Student: An arginine in one of the target's loops meets three antibody glutamates at once. What am I looking at?

The target is diadenosine tetraphosphate (Ap4A) hydrolase from Burkholderiales: MHEAPKFRVICAAEAGFPAFYRLVWREHVREFSDLDKEDRMLCMEAVTAVEQGMRELLAPSKINLATLGNVVPHLHWHVIARYDWDSHFPGPVWAGAQRERAQAREAEVAAKLPALETRIIERLRSI

The starting antibody Fv is: VH: EVKLHQSGAELVNPGASVKISCKAPGYDSEDEFLEWVKQRPGHGLEWIGEILHEFGFENYNEKFKDKATFTADTSSNTAYMQLSSLTSDDSAVYYCAKDYGKYWGQGTTVTVSS VL: DIELTQSPSSMYASLGERVTITCKASQDVSKYLNWFQQKPGKSPKTLIYHSSKRLDGVPSRFSGSGSGQDYSLIISSLEFEDMGIYYCLQNRAFPETFGGGTKLELK

Backbone model:
Amino acid sequence: MHEAPKFRVICAAEAGFPAFYRLVWREHVREFSDLDKEDRMLCMEAVTAVEQGMRELLAPSKINLATLGNVVPHLHWHVIARYDWDSHFPGPVWAGAQRERAQAREAEVAAKLPALETRIIERLRSI
Amino acid sequence: EVKLHQSGAELVNPGASVKISCKAPGYDSEDEFLEWVKQRPGHGLEWIGEILHEFGFENYNEKFKDKATFTADTSSNTAYMQLSSLTSDDSAVYYCAKDYGKYWGQGTTVTVSS
Amino acid sequence: DIELTQSPSSMYASLGERVTITCKASQDVSKYLNWFQQKPGKSPKTLIYHSSKRLDGVPSRFSGSGSGQDYSLIISSLEFEDMGIYYCLQNRAFPETFGGGTKLELK
């Protein structure tokens, strides 16, 4: 199902973080400020839709939003569901682990991803 | 300025495979979206699909999911489309393109002998 | 799949003539419609994107308009180099789809 003409939402396969998504701009731009105002607003509405779906279905402790992009210098936003039991909380996912992975809890979150992705698509259609 | 360069024409036997390359000096074909298009006389143009290699993202038109496979070679900054199990219906000109068709390759003619 | 119907399928026109080519989508494409030109033996060249936005380097005689399901490409004063085939493309929904083309020939 096509989510939007100007961006794609991609699930990343990140060990320890089952709900780790990227909103990737389709046209090549490097920086968020390379977008005009209309596209910046569209981009942030799309990020918000992904976050809202996560909050509705996954009950995360916190959502993390970050663009970064040193390795892939093409505009994308990370949208990551964080839990106080995840291996890195309260540190960022790119820092050092602070505890062992809770694989059973991770599997519970992973089982909700099909429903989450349906909800995200529904929300993206209205923006 | 980005100009997409494709590999040369191919004459191939039915049932074989062919691999078409697409490369542009001045952009990273693995970090940016690339799309592929088929053109046959009398059948118009068909979108085959798109790839963003670094994020493992591939999106195929359902009609081509068993026909086309997208790959990339990091060391040469080259994108590829492989067509398998070739038939006469696969005889066409194939294009790579990017940024909603702002940039098009010159096309690669594939002729499947009958 | 979204179908795009171009009209006419072919036409003859004189130098200096105003030419209009239409593209009708089977459903709303919300201005996510592009126009491109293909000359014999050449690769496609995009002229108009997002219904009405002209790509850099495209002559000002080319313009696009439309919304919803109905779109047009206009050449205000036909020149010799404008001969070729014109296509519309929608990128609103997957798969992206093309119109059947309009062949433009000099009278």

Tutor: That is R26, paired with VH E35, VH E50 and VL E96. Antibody residues carry VH or VL and are numbered sequentially along each chain; the others are the target's. All structures and changes in binding here come from computation, with nothing measured.

Student: VH F57, in CDR-H2, rests on R8 and I10. Is VH F57Y predicted to be better, worse or a tie?

Tutor: Better, and it becomes the baseline. Tyrosine keeps both contacts and adds hydrogen bonds to E3 and R8, so a hydroxyl probably suits this charged spot. VH Y100 also bonds to R8, while VL E96 loses its salt bridge.

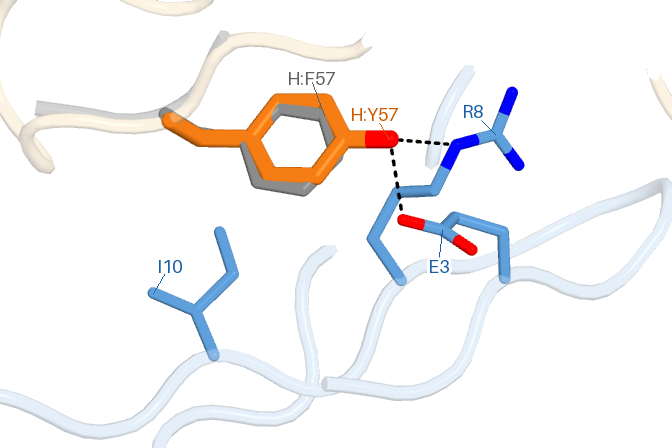
VH F57Y beside E3, R8 and I10, with the old side chain gray, the new one orange and target residues blue. Only one of the repeated predictions is pictured each time, with dashes for its possible hydrogen bonds; the text counts only contacts that most of the models share.

Student: VH F33 lies against R8, V24 and R26, and VL F94 against E3 and R8. Do VH F33E and VL F94D together leave predicted binding increased, decreased or unchanged?

Tutor: Decreased, so the baseline stays. The acids pair with R26 and R8 respectively, but the antibody shifts, and VH E32 leaves H28. The new salt bridges apparently cannot replace two rings' packing.

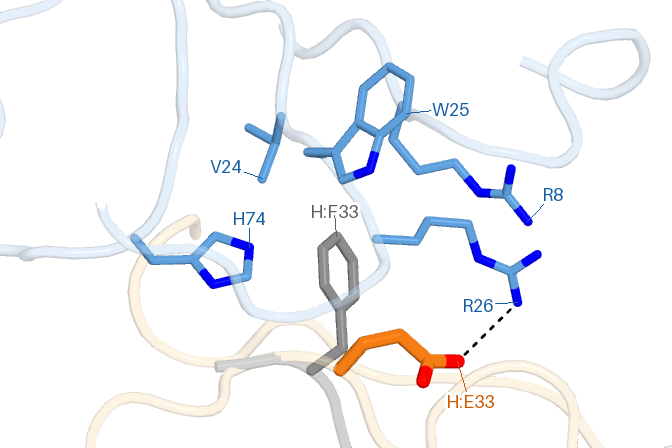
VH F33E with R8, V24 and R26.

Student: In CDR-L3, VL R92 only grazes P5. With VL R92Y and VL F94D, does modelled binding go up, down or stay flat?

Tutor: Down. VL Y92 settles on P5, and VL D94 pairs with R8 but sits near the negative E3. That repulsion makes the aspartate a suspect, though neither mutant isolates it.

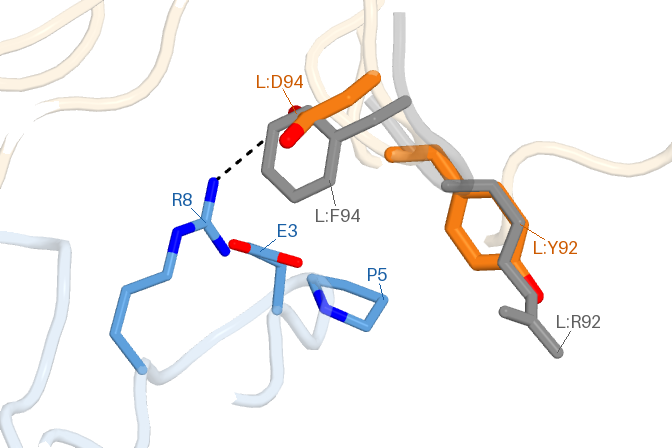
VL R92Y and VL F94D with E3, P5 and R8.

Student: At the same positions, do VL R92M and VL F94L enhance predicted binding?

Tutor: Yes, and both enter the baseline. Methionine still only brushes P5, leucine keeps just the E3 contact, and two hydrogen bonds vanish elsewhere. The contacts don't explain the gain, and neither change can take sole credit.

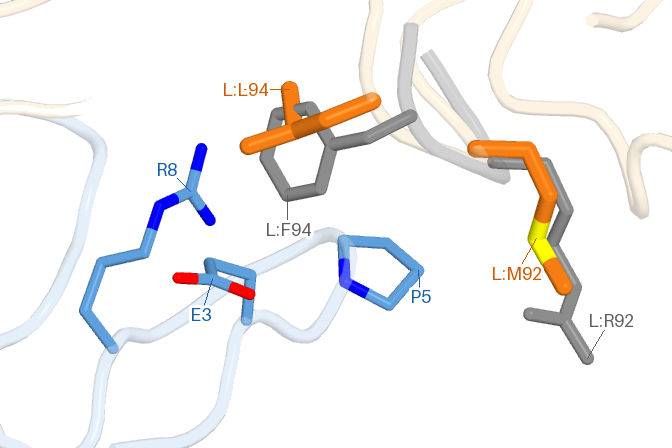
VL R92M and VL F94L with E3, P5 and R8.

Student: VL Y32, in CDR-L1, covers P5 and K6. How does VL Y32W rank?

Tutor: Far worse in the prediction, so tyrosine stays. Tryptophan touches the same residues, and VH even gains contacts. The larger ring may fit awkwardly, but the contacts reveal no cause.

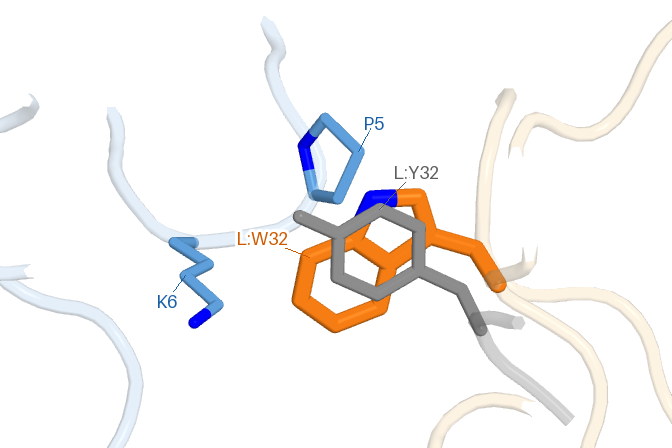
VL Y32W with P5 and K6.

Student: VH E35 pairs with R26, and VL M92 skims P5. How would you classify VH E35D with VL M92I?

Tutor: Predicted binding is essentially unchanged, and so is the baseline. The shorter acid still reaches R26, suggesting that charge matters more than length here. Isoleucine makes as little of P5 as methionine does.

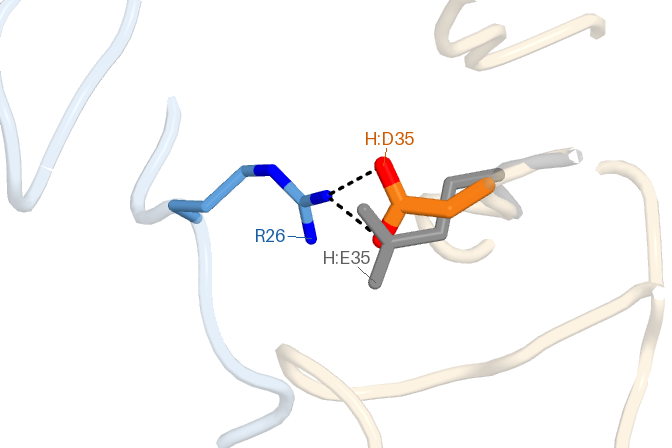
VH E35D with R26.

Student: In CDR-H1, VH E32 hydrogen-bonds to H28, beside VH F33 on R8, V24 and R26. Which way do VH E32Y and VH F33E move the prediction?

Tutor: Sharply down. Tyrosine spreads over H28, V72, P73 and H74 without that bond, and glutamate keeps only R26. Both mutants containing VH F33E lose, which suggests the ring matters, although each has a second change.

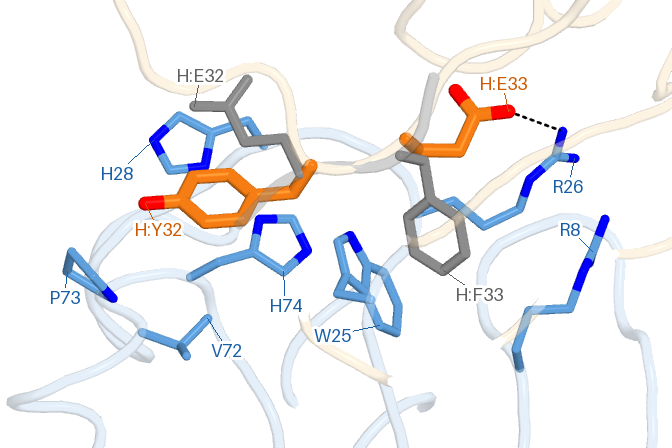
VH E32Y and VH F33E with R8, R26, H28, V72, P73 and H74.

Student: VH L52, in CDR-H2, hardly reaches V24, just as VL M92 hardly reaches P5. Are VH L52F and VL M92Y expected to strengthen binding?

Tutor: Yes, and this is the new baseline. Phenylalanine lies against V24, V72 and H74, and tyrosine against P5. Both rings plausibly fill loose space over largely nonpolar surface, though their shares can't be separated.

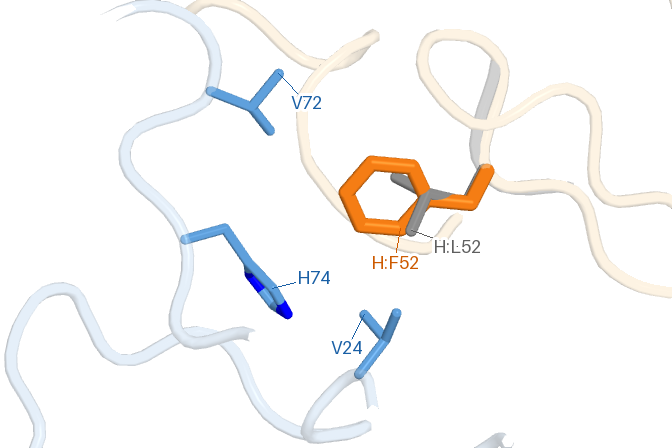
VH L52F with V24, V72 and H74.

Student: VH D31 touches V72 and P73, and VH F52 has those new contacts. Is VH D31Y with VH F52K better, worse or level?

Tutor: Worse, as modelled. Tyrosine keeps the aspartate's contacts and adds a backbone hydrogen bond to H74, but lysine retains only H74, and VH E32 loses its bond to H28. Uncovering the two valines is a likely cost, so the baseline holds.

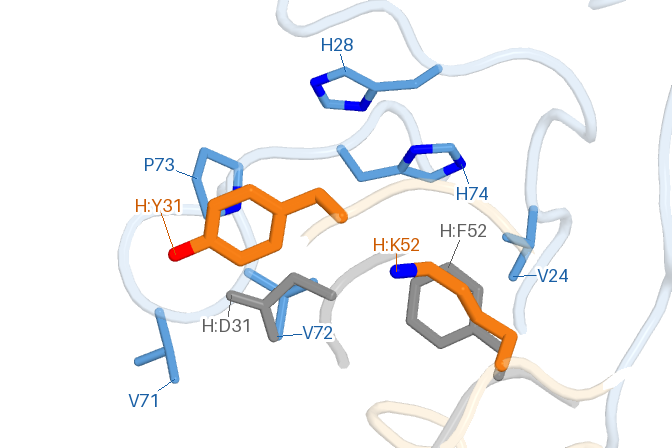
VH D31Y and VH F52K with V24, V72, P73 and H74.

Student: VL E96 is salt-bridged to R26 in this baseline. What is the effect of VL E96W?

Tutor: Predicted binding is greatly decreased. Tryptophan scarcely meets R26, and the VH E32 bond to H28 goes. An earlier mutant improves despite losing this bridge, so bulk in an acidic cluster may hurt as well as the missing charge.

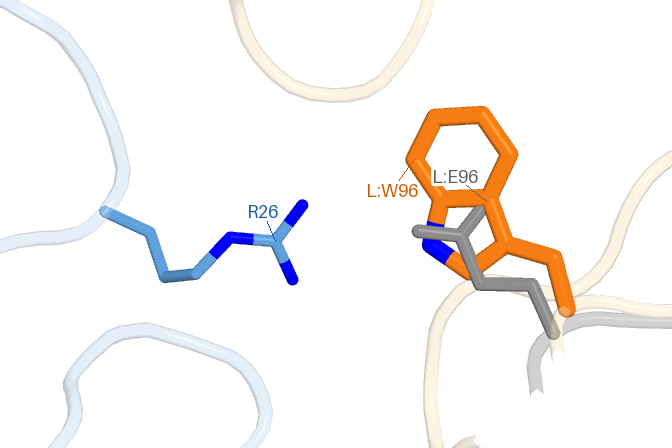
VL E96W with R26.

Student: VH Y100, in CDR-H3, hydrogen-bonds to R8 and the P5 backbone and leans on R26. Up, down or flat for VH Y100V?

Tutor: About flat in the model, so it isn't adopted. Valine gives up both bonds but stays on R26, while VH D99 gains contact with H28 and VH E32 loses its bond there. The tyrosine's bonds seem to add little overall.

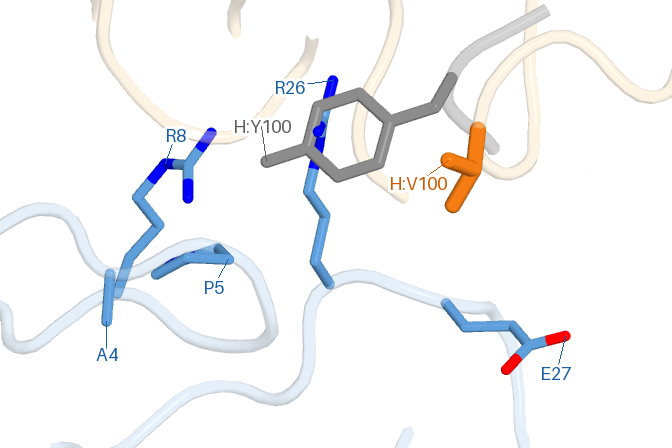
VH Y100V with P5, R8 and R26.

Student: Does pairing VH Y100V with VL Y32F, at the ring over P5 and K6, enhance binding?

Tutor: No, predicted binding is about the same. Valine touches R26 and E27, and phenylalanine keeps P5 and K6. Given the tryptophan result, ring size probably matters more there than the hydroxyl.

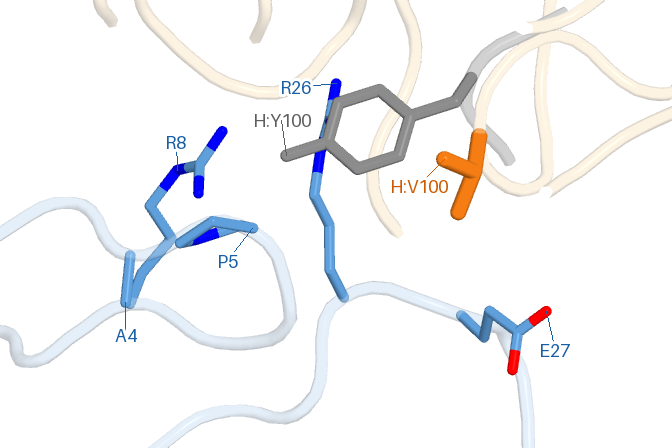
VH Y100V with P5, R8, R26 and E27.

Student: VH H53, in CDR-H2, has no lasting contact with the target. How would you tag VH H53A?

Tutor: A predicted tie. Alanine makes no lasting contact either, so this side chain probably contributes little.

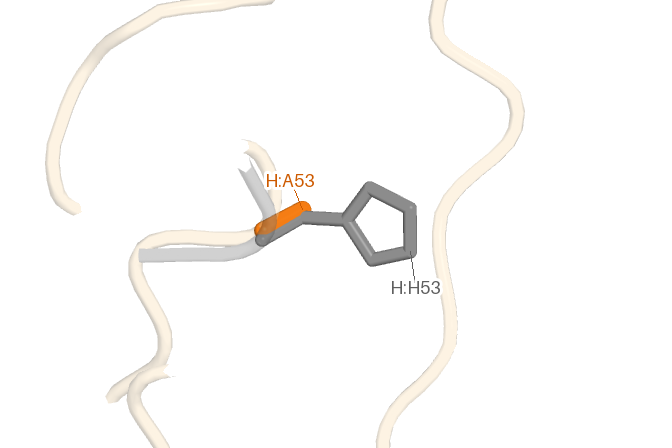
VH H53A, with no target residue near enough to draw.

Student: VL L94 sits against E3. Where does VL L94Y fall?

Tutor: Computed binding is decreased, so leucine stays. Tyrosine finds no stable contact. Phenylalanine does pack here in earlier designs, so perhaps the added hydroxyl fits poorly.

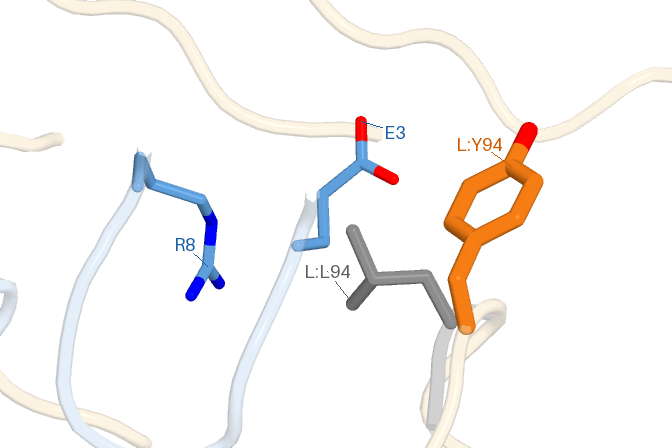
VL L94Y with E3 and R8.

Student: VL S51, in CDR-L2, stays clear of the target. Which way does VL S51A go when combined with VH Y100V, at the tyrosine on P5, R8 and R26?

Tutor: The prediction is roughly flat, and the baseline stands. Alanine also stays clear, and valine rests on R26 and E27, consistent with both positions being tolerant.

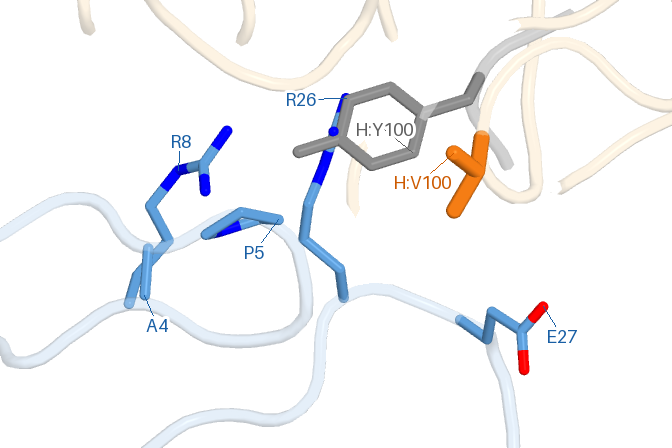
VH Y100V with P5, R8, R26 and E27.

Student: Which design is best overall?

Tutor: The one carrying VH L52F, VH F57Y, VL R92Y and VL F94L. It is predicted to bind far better than the start, with a confidently modelled interface.

Its sequence is: VH: EVKLHQSGAELVNPGASVKISCKAPGYDSEDEFLEWVKQRPGHGLEWIGEIFHEFGYENYNEKFKDKATFTADTSSNTAYMQLSSLTSDDSAVYYCAKDYGKYWGQGTTVTVSS VL: DIELTQSPSSMYASLGERVTITCKASQDVSKYLNWFQQKPGKSPKTLIYHSSKRLDGVPSRFSGSGSGQDYSLIISSLEFEDMGIYYCLQNYALPETFGGGTKLELK

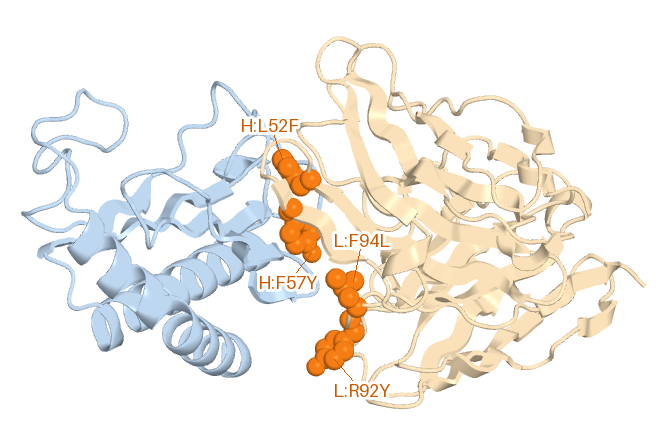
The whole final complex, with the target pale blue, the antibody pale orange and side chains that differ from the start as orange spheres.

Student: So what does this target want from a binder?

Tutor: The predictions favor acids around R26, at VH E35, VH E50 and VL E96, with aspartate tolerated at VH 35. Beside them they favor rings: VH F33 across R8, V24 and R26, VH F52 and VH F55 over V24 and V72, and VH Y57 bonding to R8. On P5 they favor VL Y92 and a tyrosine or phenylalanine at VL 32, with VL L94 against E3. VH 53, VH 100 and VL 51 accept smaller side chains without gain.

They disfavor tryptophan at VL 32 or VL 96 and tyrosine at VL 94. Judging from paired changes, they also disfavor charge at VH 33, VH 52 or VL 94, where an extra salt bridge, when one forms, seems a poor trade for nonpolar packing.